The target is a bacterial NIL domain-containing protein, possibly a single domain of it, with the sequence: MTNARFHLTFPEHLISEPVIHRVGKDFGLVTNIRRANIEERHGWVILEVDGTDEAIAAAAAWLASQGVQVDRLEA

The starting binder is a nanobody (VHH) of 123 residues: EVQLVESGGGLVQPGGSLTLSCAASGFVPNLAFEAWYRQAPGKKRELVAYILSSGGTRYMDSVKGRFTISRDNAKNSVYLQMNSLRAEDTAVYYCAKFILSQTGDRFTGTFYWGQGTLVTVSS

Predicted structure:
């Protein structure tokens, strides 16, 4: 199991969507929100995830494909 | 350009079986995972199953034990074996391939979707 930390920046159309819930549910990851700033038209989250390297990569691919800006942070 | 083509959909009675196929027209580098999604009328597209590049699989709870995702790398194809079909499985089924690239700390994702294949479970 691996712990990874990401800075996620959400485009406006995803602010109201349960993106983090989908990351946990669909990819079998334990998620922990470390920091967040969510406003009407933009937002960002520091998200910590625990899971296999492959599941984390899959979730990152999915997030990026949805238009989320995904930056890996050093843990 | 990679194109994904689903096949194998059709009309089937409850309790029946179908095998869906997803053939890719070319090589997909840096593949993170492959998946089947479905969309029933008036519903959002939902994940059904996925298979990681390593071979690990995950299924939605409602299909566990009934559906099996598999991959044949030599044929550049992904399959969904659907058994014990129920009316609630009626949907258009889509295959997808998700690609992850990384430059520095930034991840970039690309995906390909197929056109979909209709599965109707009805007597």
């Amino acid at each position: 199991m691996t712990n990874a930390r990401f800075h996620l920046t959400f485009p406006e159309h995803l602010i109201s969507e349960p993106v983090i819930h989908r990351v946990g549910k669909d990819f079998g990851l334990v998620t922990n929100i470390r920091r967040a700033n969510i406003e009407e038209r933009h937002g960002w989250v520091i998200l910590e995830v625990d899971g296999t390297d492959e599941a984390i990569a899959a979730a990152a691919a999915w997030l990026a494909s949805q238009g989320v800006q995904v930056d890996r942070l050093e843990a | 350009e990679v194109q994904l083509v689903e096949s194998g959909g059709g009309l089937v009675q409850p309790g029946g079986s179908l095998t869906l196929s997803c053939a890719a027209s070319g090589f997909v580098p840096n593949l993170a995972f492959e998946a089947w999604y479905r969309q029933a009328p008036g519903k959002k597209r939902e994940l059904v199953a996925y298979i990681l590049s390593s071979g690990g699989t995950r299924y939605m709870d409602s299909v566990k034990g009934r559906f099996t995702i598999s991959r044949d790398n030599a044929k550049n194809s992904v399959y969904l074996q659907m058994n014990s079909l129920r009316a609630e499985d009626t949907a258009v089924y889509y295959c997808a391939k998700f690609i992850l690239s990384q430059t520095g700390d930034r991840f970039t994702g690309t995906f390909y979707w197929g056109q979909g294949t209709l599965v109707t479970v009805s007597s």

Residues are numbered sequentially along each chain, not by an antibody convention. All structures and effects described here come from computation, and none has been measured experimentally.

The site has a helical part and a strand edge. On the helical part, binder Phe33 in CDR1 and Tyr50 and Arg58 in CDR2 gather around target Phe27. From CDR3, Leu100 lies on target Ala57, Ala60 and Ala61, Phe98 meets target Trp62 and Ser65, and Phe111 also rests on Ser65. Further CDR3 residues, 105 to 107, run along the target strand from Gln69 to Arg72 and form backbone hydrogen bonds with it. The binder framework adds a salt bridge from Lys44 to target Glu17.

## Mutant 1: D105I

Binder Asp105, whose backbone hydrogen-bonds to that of target Arg72, becomes isoleucine. After D105I, the binder is predicted to bind tighter, and this mutant becomes the current lead.

Ile105 keeps the backbone bond and lays its side chain against target Asp71. The added contact may help, but a likely benefit is the removal of a negative charge from the neighbourhood of an acidic target residue.

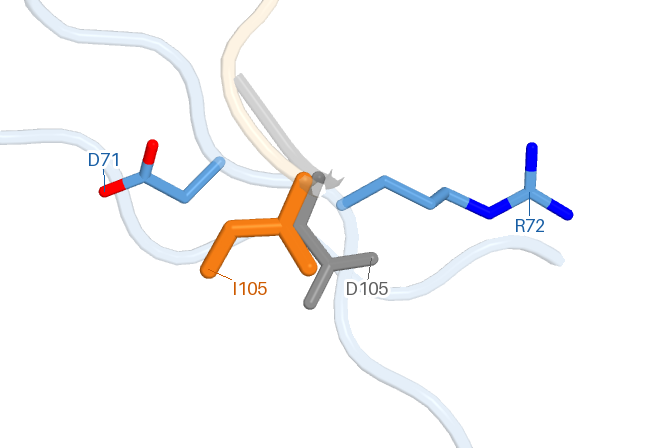
D105I beside target Asp71 and Arg72, with the old side chain in gray, the new one in orange and target residues in blue. Throughout, dashed lines are the polar contacts of just the one model drawn; a bond that most other predictions lack is treated as absent in the text.

## Mutant 2: F107W

Tryptophan replaces binder Phe107, which contacts target Phe6, Ala60, Val70 and Arg72 and pairs with the backbone of Val70. With F107W in place, the binder is expected to match the current lead, which stays as it is.

Trp107 has the same partners and the same backbone bond. Elsewhere, binder Arg58 gains packing against target Asp26, while binder Phe98 loses it against target Trp62. The larger ring apparently fits without offering any net advantage.

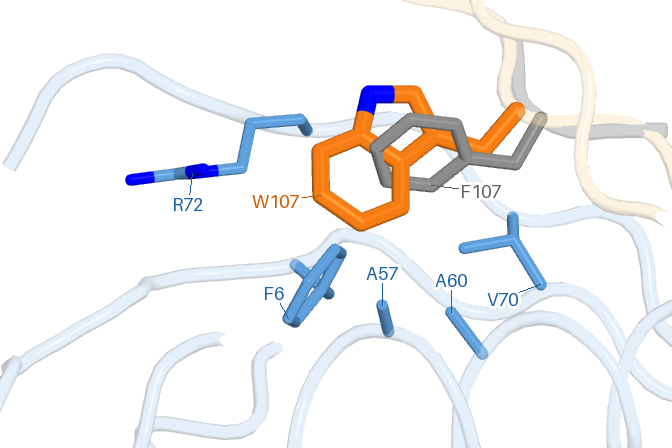
F107W with target Phe6, Ala57, Ala60, Val70 and Arg72.

## Mutant 3: I99S and F107L

Two CDR3 side chains shrink together. Ile99, which only grazes target Ala61, becomes serine, and Phe107, set among target Phe6, Ala60, Val70 and Arg72, becomes leucine. With this pair, the modelled association seems to improve, and both substitutions are carried forward.

Ser99 remains marginal to the interface. Leu107 retains target Phe6, Val70 and the backbone bond but gives up Ala60 and Arg72. These contacts do not explain the gain, and neither substitution can be credited alone.

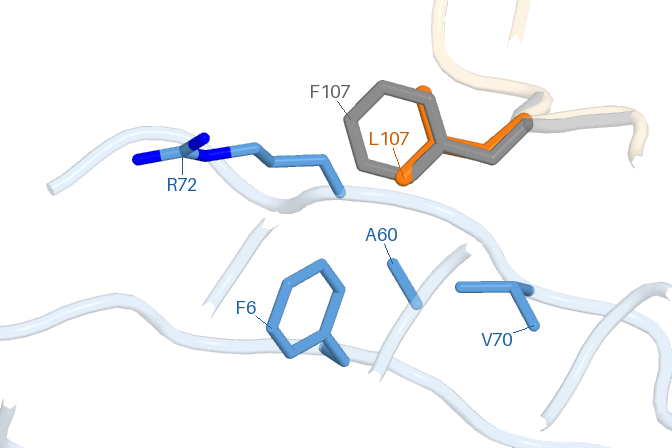
F107L with target Phe6, Ala60, Val70 and Arg72.

## Mutant 4: T108V and G109L

In CDR3, valine replaces Thr108, which brushes target Ala64, and leucine replaces Gly109, which makes slight contact with target Ala61 and Ala64. After these substitutions, the binder is predicted to bind far more loosely, and neither is kept.

The mutant cannot be placed reliably on the target, so there are no new contacts to interpret. Losing a hydroxyl group and a flexible glycine together may disturb the loop, but the cause remains unresolved.

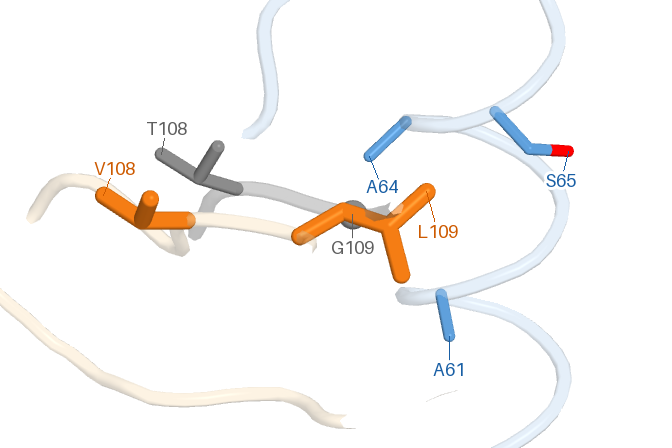
T108V and G109L with target Ala61, Ala64 and Ser65.

## Mutant 5: I105G

Binder Ile105, which leans on target Asp71 and bonds to the backbone of Arg72, becomes glycine. With I105G in place, the binder is predicted to underperform the current lead, so isoleucine stays.

The backbone bond survives, while the Asp71 contact disappears. Glycine also gives the free loop more conformations, which plausibly raises the cost of ordering it along the target strand.

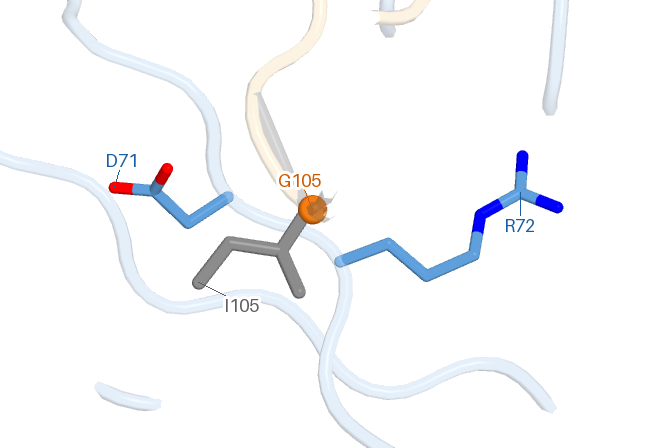
I105G with target Asp71 and Arg72.

## Mutant 6: G109F

Phenylalanine replaces binder Gly109, at the fringe of target Ala61 and Ala64. With G109F, the computed association seems to hold, and the current lead is unchanged.

The ring reaches target Ala60, Ala61, Ala64 and Val70, and the rest of the interface adjusts. Binder Ala32 meets target Ala57, while binder Tyr50 and Met60 engage target Asp26. However, binder Leu47 leaves Asp26, and binder Arg58 loses both its bond to that residue's backbone and its packing against target Phe27. The gains and losses may simply cancel.

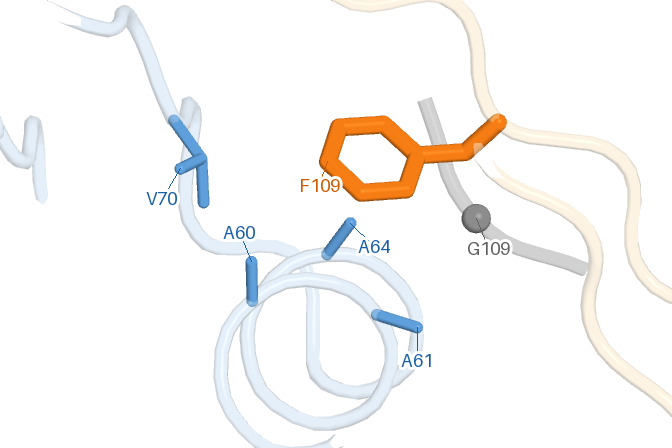
G109F with target Ala60, Ala61, Ala64 and Val70.

## Mutant 7: I105N

Binder Ile105, next to target Asp71 and Arg72, now becomes asparagine. After I105N, the binder is expected to bind as before, and the current lead keeps isoleucine.

Like aspartate and glycine, Asn105 makes only the backbone bond to target Arg72, yet it fares as well as isoleucine. Packing against Asp71 therefore seems dispensable. The four variants together suggest that this position needs a side chain to restrain the backbone, but one without a negative charge.

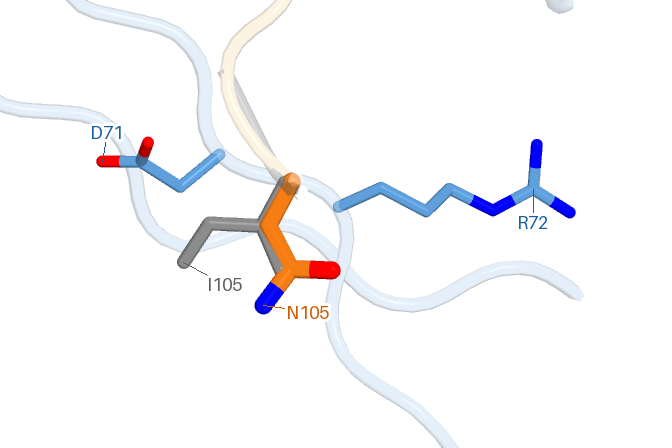
I105N with target Asp71 and Arg72.

## Mutant 8: F111A

Alanine replaces Phe111, the CDR3 residue whose ring rests on target Ser65. With F111A in place, the binder is predicted to outperform the current lead by a wide margin, and it becomes the new lead.

Ala111 scarcely reaches Ser65, and no new contact accounts for the gain. One possibility is that the bulky ring crowds this small polar residue or strains CDR3, so that removing it lets the loop settle more comfortably.

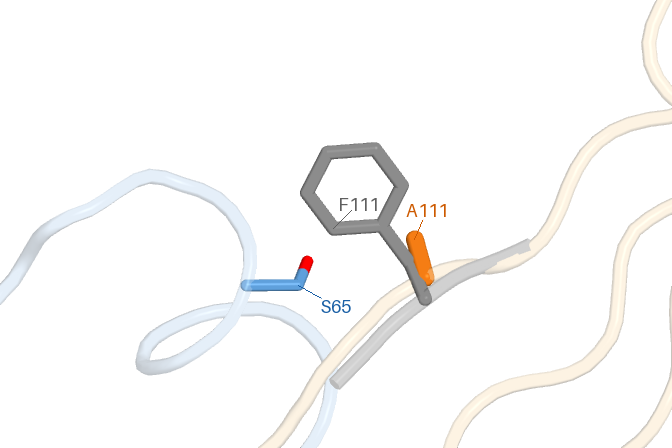
F111A with target Ser65.

## Mutant 9: R106L

Arg106 in CDR3 lies against target Gln69 and Asp71 and forms a salt bridge with the latter. With leucine in its place, the modelled association appears to hold, and the substitution is not adopted.

Leu106 has no salt bridge and only skims target Gln69, Val70 and Asp71. The ion pair thus seems to contribute little overall, as often happens when the attraction between charges barely repays the cost of taking them out of water.

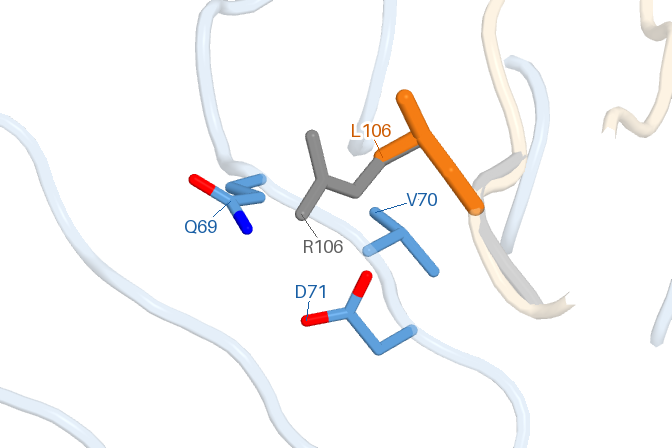
R106L with target Gln69, Val70 and Asp71.

## Mutant 10: S101E

Glutamate replaces Ser101, a CDR3 residue with no persistent partner on the target. After S101E, predicted binding is much as before, and the current lead stands.

Glu101 finds no lasting partner either. Elsewhere, binder Phe33 gains contact with target Ala61, and the backbone of binder Ser54 loses a hydrogen bond to target Glu54. The new charge probably stays in solvent, where it has little influence.

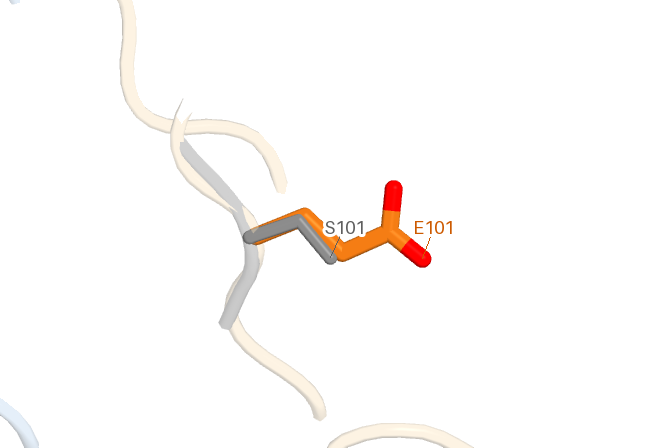
S101E, with no target residue near enough to be drawn.

## Mutant 11: F33R

Phe33 in CDR1, seated against target Phe27 and Ala58, becomes arginine. With F33R in place, the binder is predicted to fall far short of the current lead, and phenylalanine is retained.

Arg33 still touches both residues, although the backbone bond from binder Ser54 to target Glu54 is lost. The likelier problem is the placement of a charged group on a nonpolar patch that cannot replace its bonds to water. Similar contacts can conceal very different chemistry.

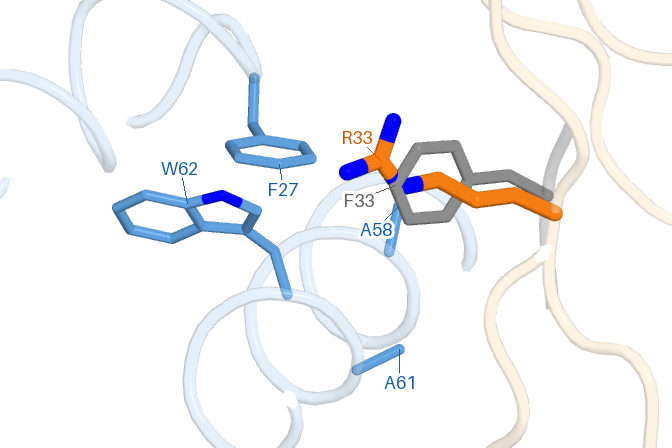
F33R with target Phe27, Ala58, Ala61 and Trp62.

## Mutant 12: I105N alongside Ala111

Asparagine again replaces binder Ile105 beside target Asp71 and Arg72, this time in a lead carrying F111A. With I105N, the computed association seems to hold, and isoleucine remains in the current lead.

Asn105 keeps the backbone bond to Arg72 and loses the Asp71 contact. Binder Phe33 picks up target Ala61, and binder Ser54 loses its backbone bond to target Glu54. The result supports the inference that position 105 need not be hydrophobic.

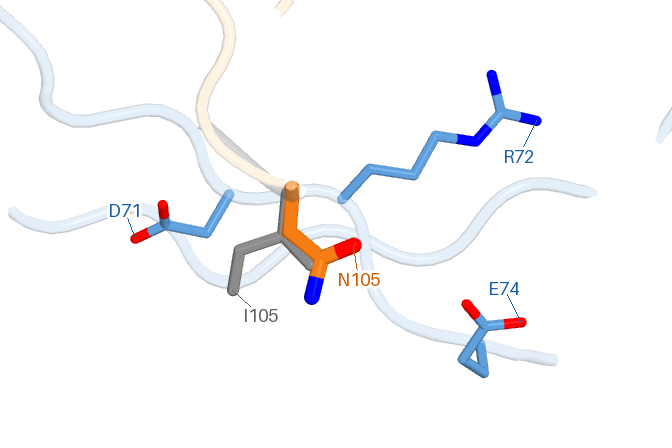
I105N with target Asp71, Arg72 and Glu74.

## Mutant 13: T108M

Methionine replaces binder Thr108, which has only a glancing contact with target Ala64. After T108M, the binder is expected to bind about as tightly, and the substitution is not carried forward.

The longer side chain engages Ala64 no further, which suggests a peripheral position. The backbone bond from binder Ser54 to target Glu54 again disappears without evident cost, so its loss is a poor explanation for the effect of F33R.

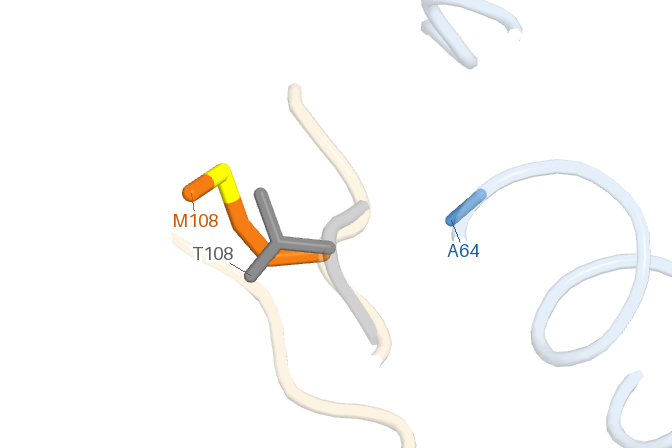
T108M with target Ala64.

## Mutant 14: L107W

Binder Leu107, in contact with target Phe6 and Val70, becomes tryptophan. With L107W in place, the binder is predicted to equal the current lead, which keeps leucine.

Trp107 preserves those contacts and the backbone bond to Val70, and extends to target Ala60 and Arg72. Covering Phe6 and Val70 appears sufficient. Since tryptophan matches both phenylalanine and leucine, the gain in mutant 3 may owe something to I99S, although the backgrounds differ and that substitution is never tested alone.

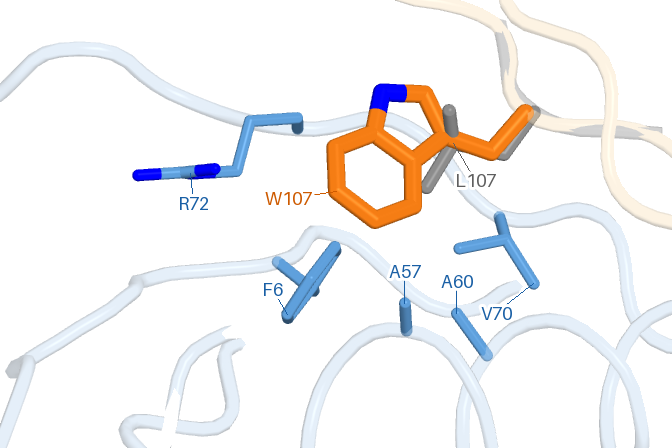
L107W with target Phe6, Ala57, Ala60, Val70 and Arg72.

## Mutant 15: R58N and G109S

Asparagine replaces Arg58 in CDR2, which hydrogen-bonds to the backbones of target Lys25 and Asp26 and lies against Asp26 and Phe27. Serine replaces binder Gly109, which in this lead just brushes target Ala64 and Ser65. With the pair, the modelled association seems to deteriorate, and neither is kept.

Asn58 retains only the bond to Asp26. Ser109 bonds to the backbone of target Ala61 and contacts Ala61, Ala64 and Ser65. The loss of arginine's reach may outweigh these additions, but the two effects cannot be separated.

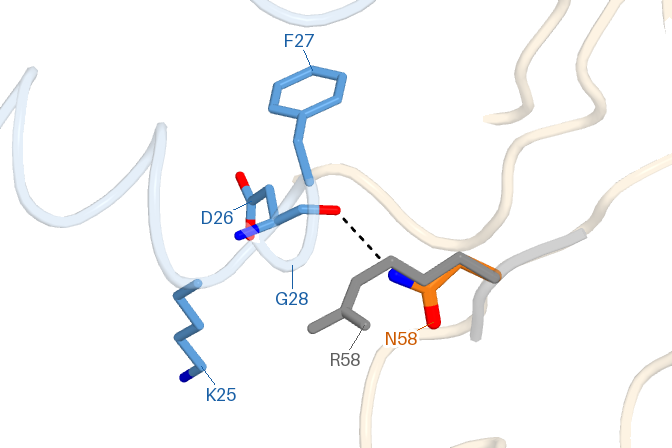
R58N with target Lys25, Asp26, Phe27 and Gly28.

## Mutant 16: L100W and L107D

Binder Leu100, lying on target Ala57, Ala60 and Ala61, becomes tryptophan, while binder Leu107, against target Phe6 and Val70, becomes aspartate. After these substitutions, the binder is predicted to bind much more loosely, and both leucines are retained.

Trp100 keeps Ala60 and Ala61 but loses Ala57. Asp107 leaves Phe6, touches Ala60 and Val70, preserves the backbone bond and forms a salt bridge with target Arg72. That bridge may not repay the cost of a carboxylate in nonpolar surroundings, and tryptophan may fit the alanine surface poorly. Either or both could be responsible.

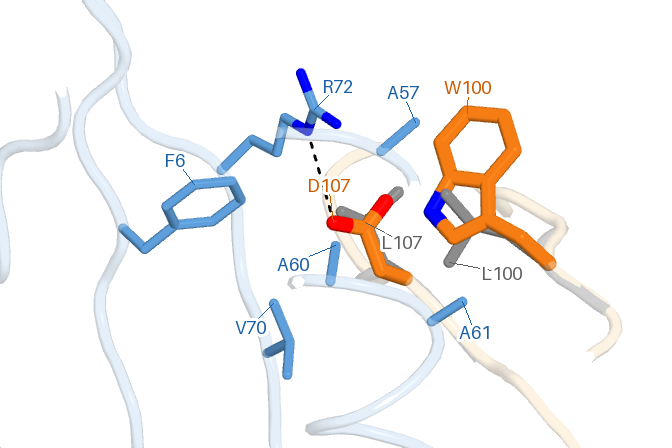
L100W and L107D with target Phe6, Ala57, Ala60, Ala61, Val70 and Arg72.

## The resulting design

The best design overall is mutant 8, which carries D105I, I99S, F107L and F111A. It is predicted to bind far better than the starting nanobody, and its interface is modelled with confidence.

Its sequence is: EVQLVESGGGLVQPGGSLTLSCAASGFVPNLAFEAWYRQAPGKKRELVAYILSSGGTRYMDSVKGRFTISRDNAKNSVYLQMNSLRAEDTAVYYCAKFSLSQTGIRLTGTAYWGQGTLVTVSS

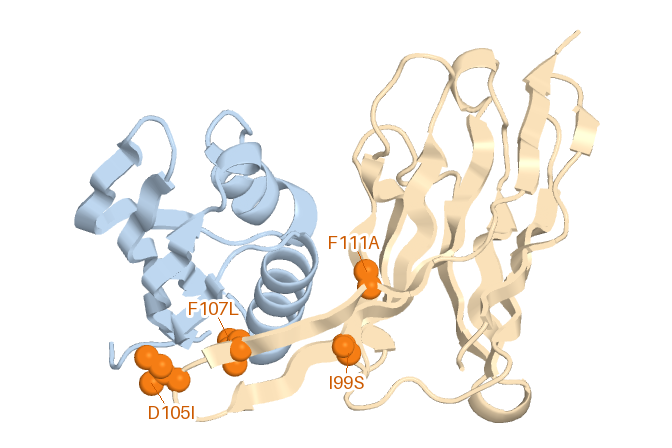
The whole final complex, with the target in pale blue, the binder in pale orange and the side chains that differ from the start as orange spheres.

## What this target asks of a binder

The predictions favor nonpolar side chains on the target's nonpolar patches, together with backbone pairing along its strand. Binder position 33 suits phenylalanine against target Phe27 and Ala58, and leucine at 100 covers the helical alanines. Position 107 suits a hydrophobic residue over target Phe6 and Val70, with no evident benefit from going larger than leucine. Binder Arg58 is worth retaining for its reach to the backbone of target Lys25 and Asp26, although the evidence for it and for Leu100 comes only from paired substitutions.

The predictions also favor a neutral side chain at binder position 105, either isoleucine or asparagine, and strongly prefer alanine to phenylalanine at 111. Positions 101, 106, 108 and 109 each tolerate the single substitution tried. The choices to avoid are arginine at 33, aspartate or glycine at 105, and the pairs T108V with G109L, R58N with G109S, and L100W with L107D. At this site, suitable size and charge appear to matter more for predicted binding than simply adding contacts.